The target is a protein containing a DUF302 domain, and the binder is a helical miniprotein of 93 residues.

Target sequence: MSEDPLKKLSDLASEAHTRIQQVHQHINPVVGVRRGMRDIGIPADAMTIDCLRTRRRIVLVLHDEDPGVLLYQFSTIDEDIGLDFQRMAMADVNVATLFSWMEDYFSDEAPDSPIH

Starting binder sequence: RRTEIERIFRRIWRRVQRLLDRLDEDDEDEDDDLDFDAVEELEEMLETVRSYYRSGGQDEFGDADFRIAFALLRFNLRLIRAALRRRRRRLRR

The site spans a short helical stretch of the target around M37 and I40, a strand surface that includes A46, V59 and V61, and a loop region from I77 to F85. The starting binder meets it mainly with helices 1 and 3, and helix 2 adds a salt bridge. All structures and outcomes here are computed, with no measurement of affinity behind them. Mutations always refer to the binder, and each step is made on the best design so far and compared with it.

The first step, L72N, is predicted to impair binding. The leucine in helix 3 rests against target V61, whereas the asparagine variant has no reliable docked structure. A polar amide is probably a poor partner for this nonpolar strand surface. The starting design stays.

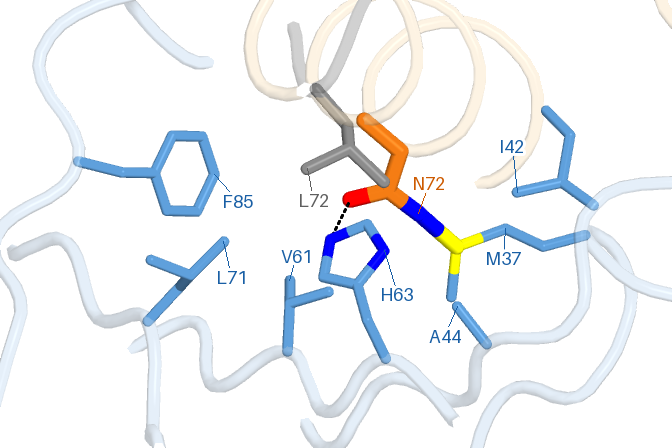
L72N is shown near target M37, V61 and F85, with the old side chain gray, the new one orange and target residues blue, as in the other close-ups. Each close-up shows one of several predicted models, with close polar atoms joined by dashes; the description keeps to bonds found in a majority of the models.

With E6Q, A64M and L73D together, the binder is less likely to bind, by the model. Originally E6 in helix 1 touches target I40, while A64 and L73 in helix 3 touch target R34 and I42. The variant cannot be placed with confidence. A carboxylate beside an isoleucine is a plausible cause, but the effects cannot be separated, and none of the mutations is kept.

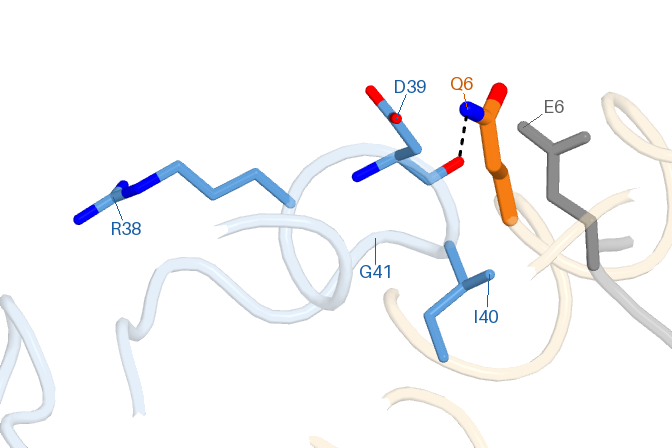
E6Q is shown with target R38, D39, I40 and G41.

R10S leaves predicted binding about the same. The helix 1 arginine only grazes target D39, I40 and G41, and serine still brushes the latter two. The long side chain seems to contribute little at this stage, and the mutation is not adopted.

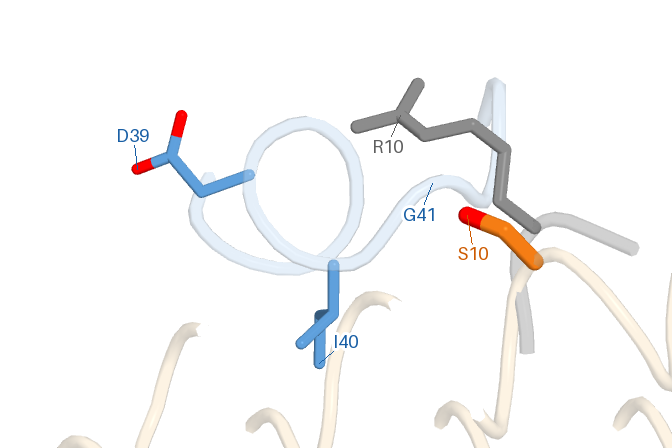
R10S is shown beside target D39, I40 and G41.

A69P is expected to reduce affinity. The alanine lies against target M37, and proline keeps that contact while also reaching I40, so lost packing is not the explanation. Proline lacks the backbone NH needed for helical hydrogen bonding and may strain helix 3. Alanine stays.

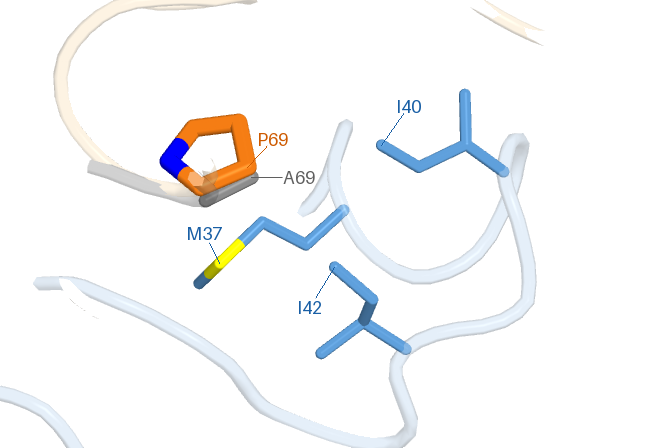
A69P is shown with target M37, I40 and I42.

Combining D65Q, A69Y and F75R is predicted to impair binding severely. These helix 3 positions had touched target G36, M37, and the L71 and F85 pair, respectively, and no dependable complex emerges afterward. Tyrosine may crowd the space that alanine fits, and arginine brings charge to a nonpolar patch. Either could contribute, and the set is dropped.

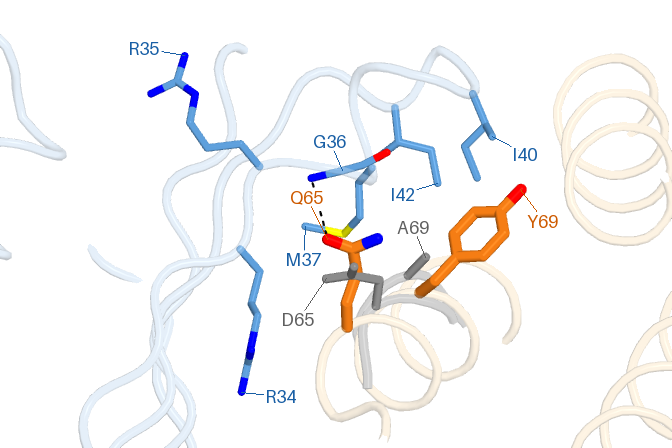
A69Y and D65Q are shown near target R34, G36, M37 and I40.

F75M makes little difference to expected affinity. Phenylalanine contacts target L71 and F85, while methionine retains only F85; nearby, binder L72 picks up target M37. An aromatic ring appears unnecessary at position 75 when another hydrophobic side chain replaces it. The starting design remains the best so far.

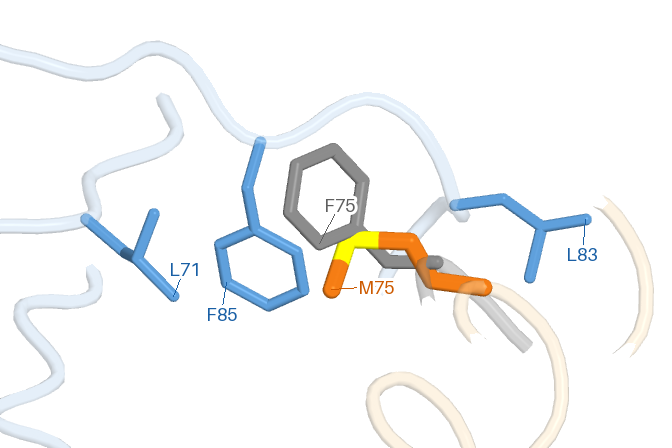
F75M is shown with target L71, L83 and F85.

A64E, D65Y and A69F together make the binder far less likely to bind, by the model. The original residues sit close against target R34, G36 and M37, and the variant has no trustworthy pose. Every replacement is larger, so crowding where helix 3 approaches the target is a reasonable guess, though no single mutation can be blamed. All are discarded.

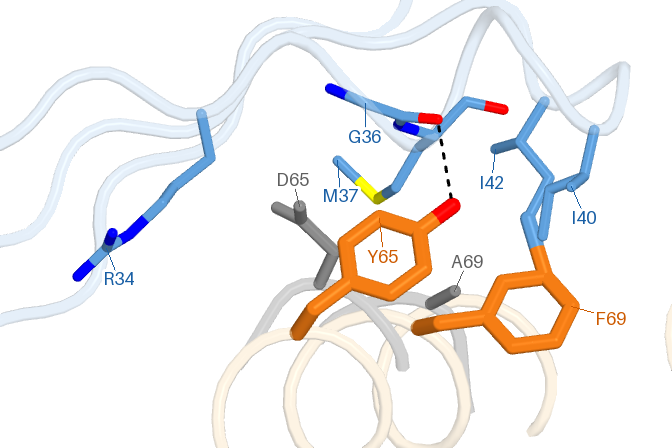
A69F and D65Y are shown near target R34, G36, M37 and I40.

L72P is expected to reduce affinity sharply. The leucine's contact with target V61 gives way to an uncertain placement of the binder. Proline both removes the projecting hydrophobic side chain and tends to kink a helix, which may explain why it fares worse than asparagine. Leucine is retained.

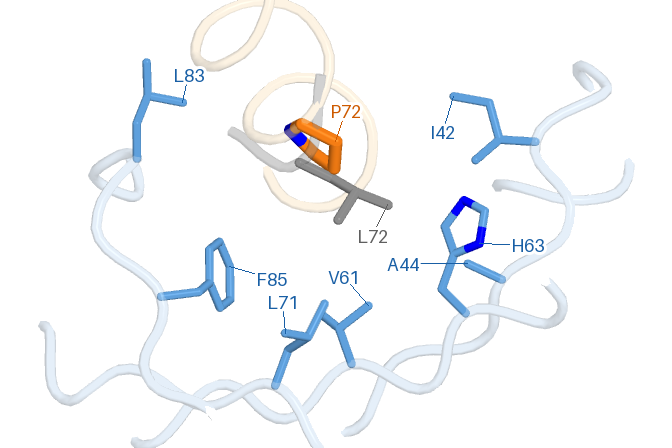
L72P is shown among target I42, V61, H63 and F85.

For Q17K, predicted binding is essentially unchanged. The helix 1 glutamine skims target H63 and E65, and lysine forms a salt bridge with E65. Exposed charge pairs compete with water, which may be why this one brings no clear benefit. It is not carried forward.

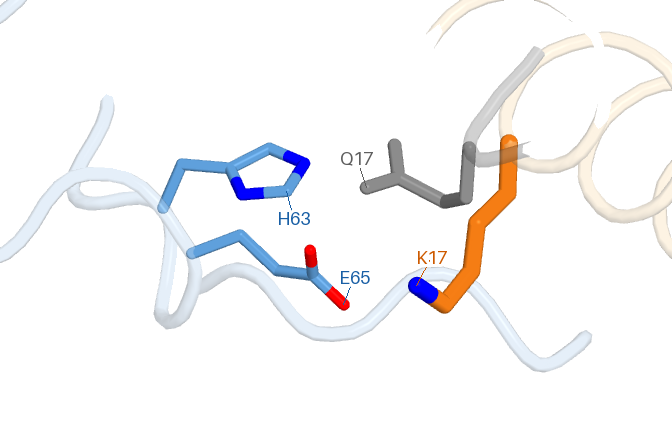
Q17K is shown with target H63 and E65.

D63E is predicted to improve binding. Neither acid makes a persistent target contact from this position near the start of helix 3. Elsewhere, binder F9 gains target I42, binder W13 and Q17 gain target E65, and binder R67 is no longer close to the like charge of target R57. Glutamate's greater helix propensity might help settle the binder, but the cause is uncertain. This becomes the best design so far.

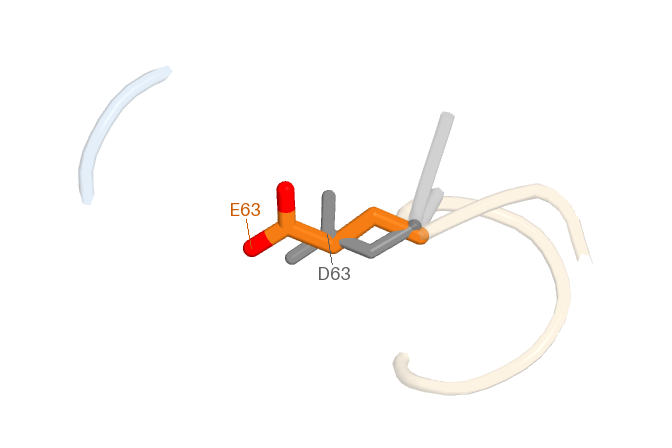
D63E is shown, with no target residue close enough to be drawn.

After R2F, the binder is less likely to bind, by the model. Position 2 lies in the N-terminal loop and makes no lasting contact with the target as either residue. The contacts do not explain the loss, and arginine stays.

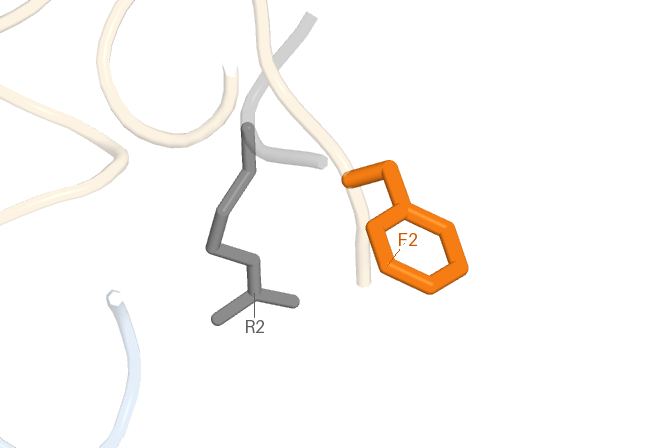
R2F is shown without any target residue in drawing range.

The combination of E4R, F9L and R78W is expected to enhance affinity. In helix 1, position 4 remains off the interface, and leucine at 9 keeps target I40 while giving up I42. In helix 3, tryptophan at 78 keeps the contact with target L83 but loses arginine's salt bridge to D84. Binder R10 now leans on target I40 and hydrogen bonds to the D39 backbone, while binder W13 and Q17 lose target E65. A broad ring may suit the target's L83, but the credit belongs to the set. All three mutations join D63E.

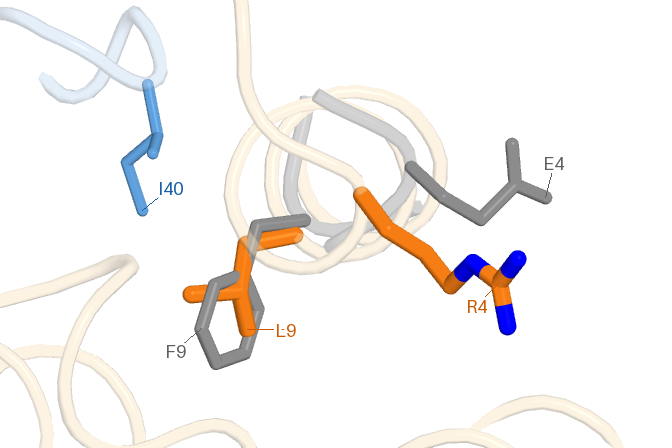
F9L and E4R are shown with target I40, with the old binder laid onto the new pose.

L9A, D65E and L72N together are predicted to impair binding greatly. Beforehand, L9 touches target I40, D65 hydrogen bonds to the target's G36 backbone, and L72 nestles among target M37, V61 and F85. No confident arrangement survives. L72N was unfavorable by itself, and losing hydrophobic bulk at 9 or lengthening the acid at 65 may add to the cost. The best design so far is unchanged.

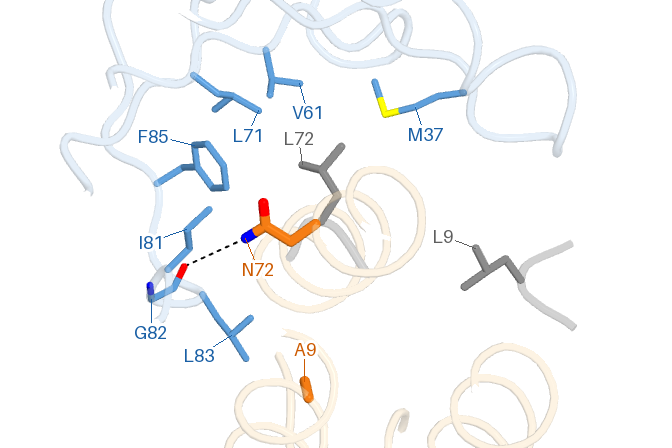
L72N and L9A are shown with target residues including M37, V61 and F85.

F75L makes the binder more likely to bind, by the model. Phenylalanine presses against target F85, whereas leucine only lightly touches L83 and F85, so added contact at this position does not account for the gain. A compact, helix-favoring side chain may let helix 3 seat more comfortably, a benefit that methionine did not show in the earlier background. The mutation is kept.

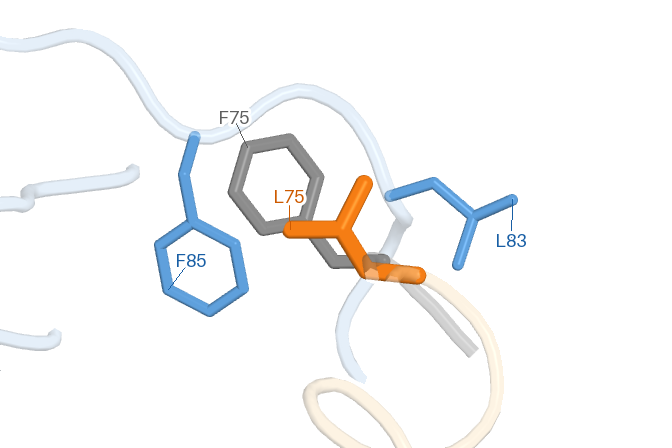
F75L is shown beside target L83 and F85.

A large drop in affinity is expected from I68Y, L72Y and R74A together. In helix 3, I68 fits among target M37, A46, V59 and I81, L72 meets target F85, and R74 lies along target L83. The variant cannot be docked reliably. Tyrosines may be too bulky and polar for this aliphatic cluster, although trimming R74 could also matter. The set is rejected.

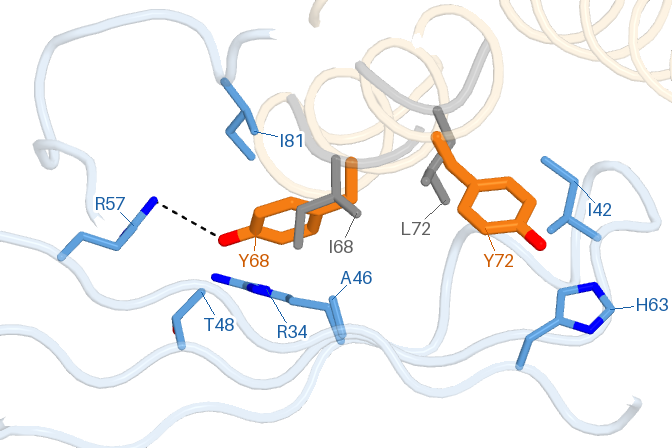
I68Y and L72Y are shown near target I42, A46, H63 and I81.

R10L, E63D and L72G in combination leave the binder much less likely to bind, by the model. In the best design so far, R10 hydrogen bonds to the target's D39 backbone, E63 now forms a salt bridge with target R57, and L72 contacts target F85. The variant's pose is unresolved. Leucine cannot make that side-chain hydrogen bond, aspartate has less reach, and glycine removes packing and tends to loosen helices. Their shares are unknown, and none is adopted.

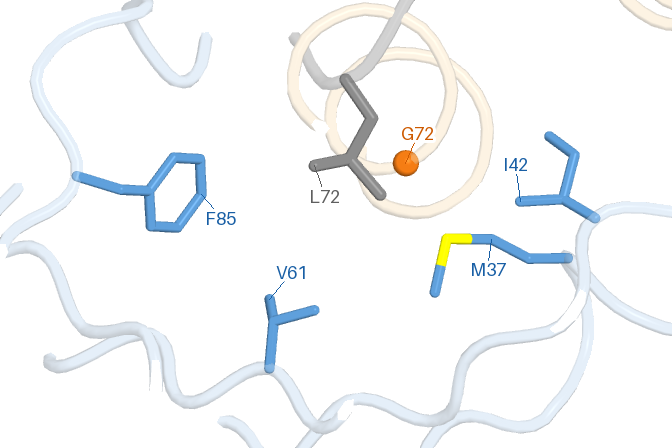
L72G is shown with target M37, I42, V61 and F85.

L9R is predicted to impair binding substantially. Arginine still touches target I40 and also reaches G41, but binder E6 loses target I40 and binder W13 loses its hydrogen bond to the target's G41 backbone. A long, charged side chain seems to disturb the seating of helix 1 where leucine or phenylalanine fits. Leucine stays.

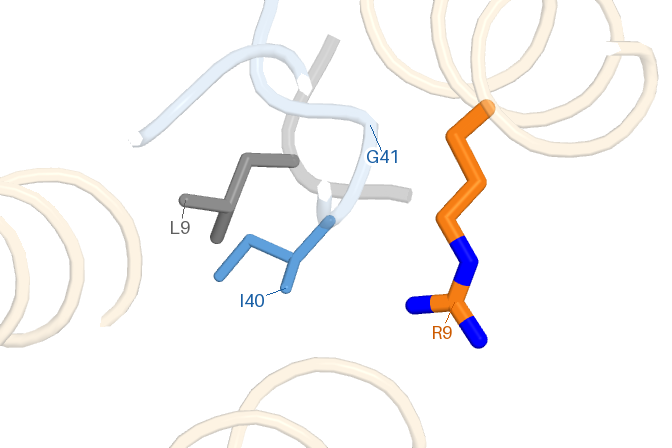
L9R is shown with target I40 and G41, with the old binder laid onto the new pose.

Together, R10I, E63L and R67Y are expected to reduce affinity markedly. Isoleucine at 10 retains target I40 but loses the hydrogen bond to the D39 backbone. Leucine at 63 exchanges the salt bridge with target R57 for a glancing contact with I77. Tyrosine at 67 lies against target E79, D80 and I81, without arginine's hydrogen bond to the E79 backbone or its salt bridge to D80. Binder D65, I68 and L72 also lose contacts. Nonpolar packing apparently cannot replace these polar links as a group, and the set is dropped.

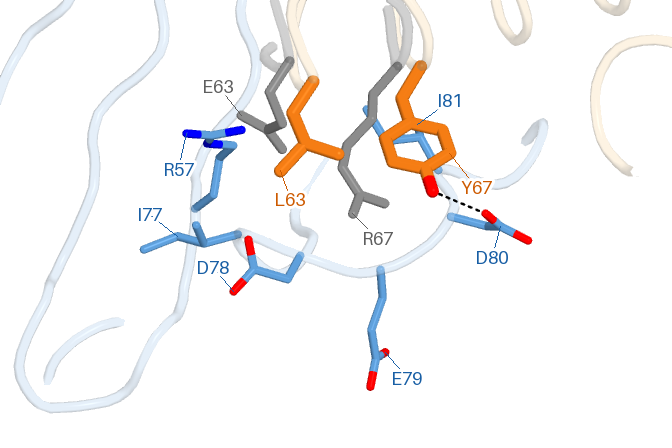
R67Y and E63L are shown with target R57 and the loop from I77 to I81.

L79R has no appreciable effect on predicted binding. The helix 3 leucine has no stable target contact, and arginine merely comes near the like charge of target R87. This peripheral position seems tolerant, and the mutation is not kept.

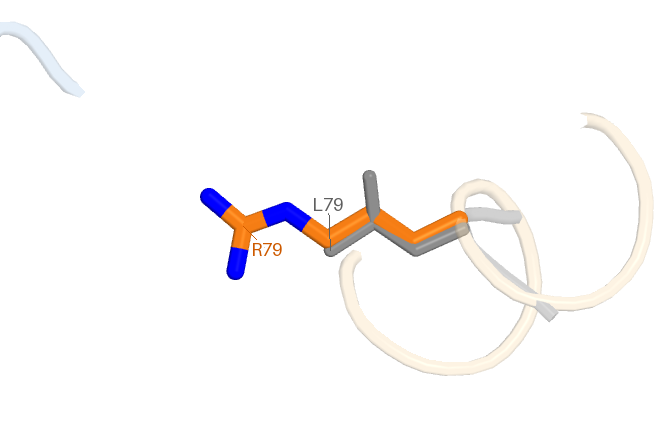
L79R is shown, with no target residue near enough to be drawn.

The best design overall is the one reached with F75L, carrying E4R, F9L, D63E, F75L and R78W. It is far more likely to bind than the starting design, by the model, and its interface is predicted with confidence.

Final binder sequence: RRTRIERILRRIWRRVQRLLDRLDEDDEDEDDDLDFDAVEELEEMLETVRSYYRSGGQDEFGEADFRIAFALLRLNLWLIRAALRRRRRRLRR

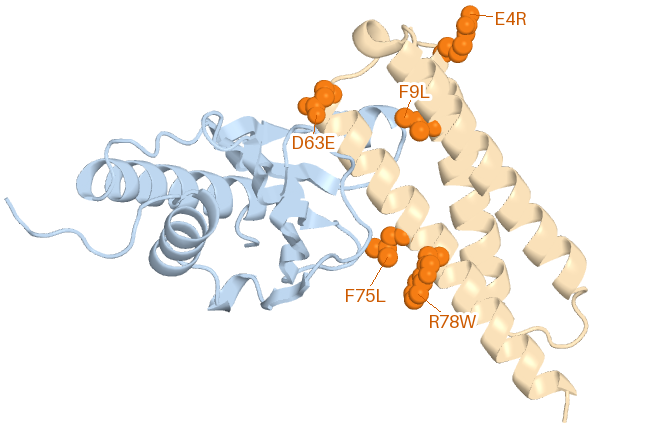
The final complex is shown with the target pale blue, the binder pale orange and the side chains that differ from the start as orange spheres.

For this target, the predictions favor a core of medium-sized aliphatic side chains on binder helix 3. I68 fits among target M37, A46, V59 and I81, with binder A71 and L72 against target F85. Leucine at 72 is the best-supported choice, since every variant replacing it fares worse. Leucine is also preferred at 75, while binder R74 and W78 cover target L83. On helix 1, the predictions favor a hydrophobic residue at 9 against target I40, and the modelled interface places W13 over target G41, I42 and P43.

Around this core, the favored design has polar side chains with specific partners. Binder R10 and D65 hydrogen bond to the target backbone at D39 and G36, binder E63 pairs with target R57, and binder R50, R54 and R67 pair with target D80. These links are not individually shown to be essential, and serine is tolerated at 10 in the starting design.

The predictions argue against proline at binder positions 69 and 72, asparagine at 72 and arginine at 9. On the weaker evidence of combined mutations, they also discourage bulky residues at 64, 65 and 69, tyrosines at 68 and 72, charges at 73 and 75, and stripping away the polar rim.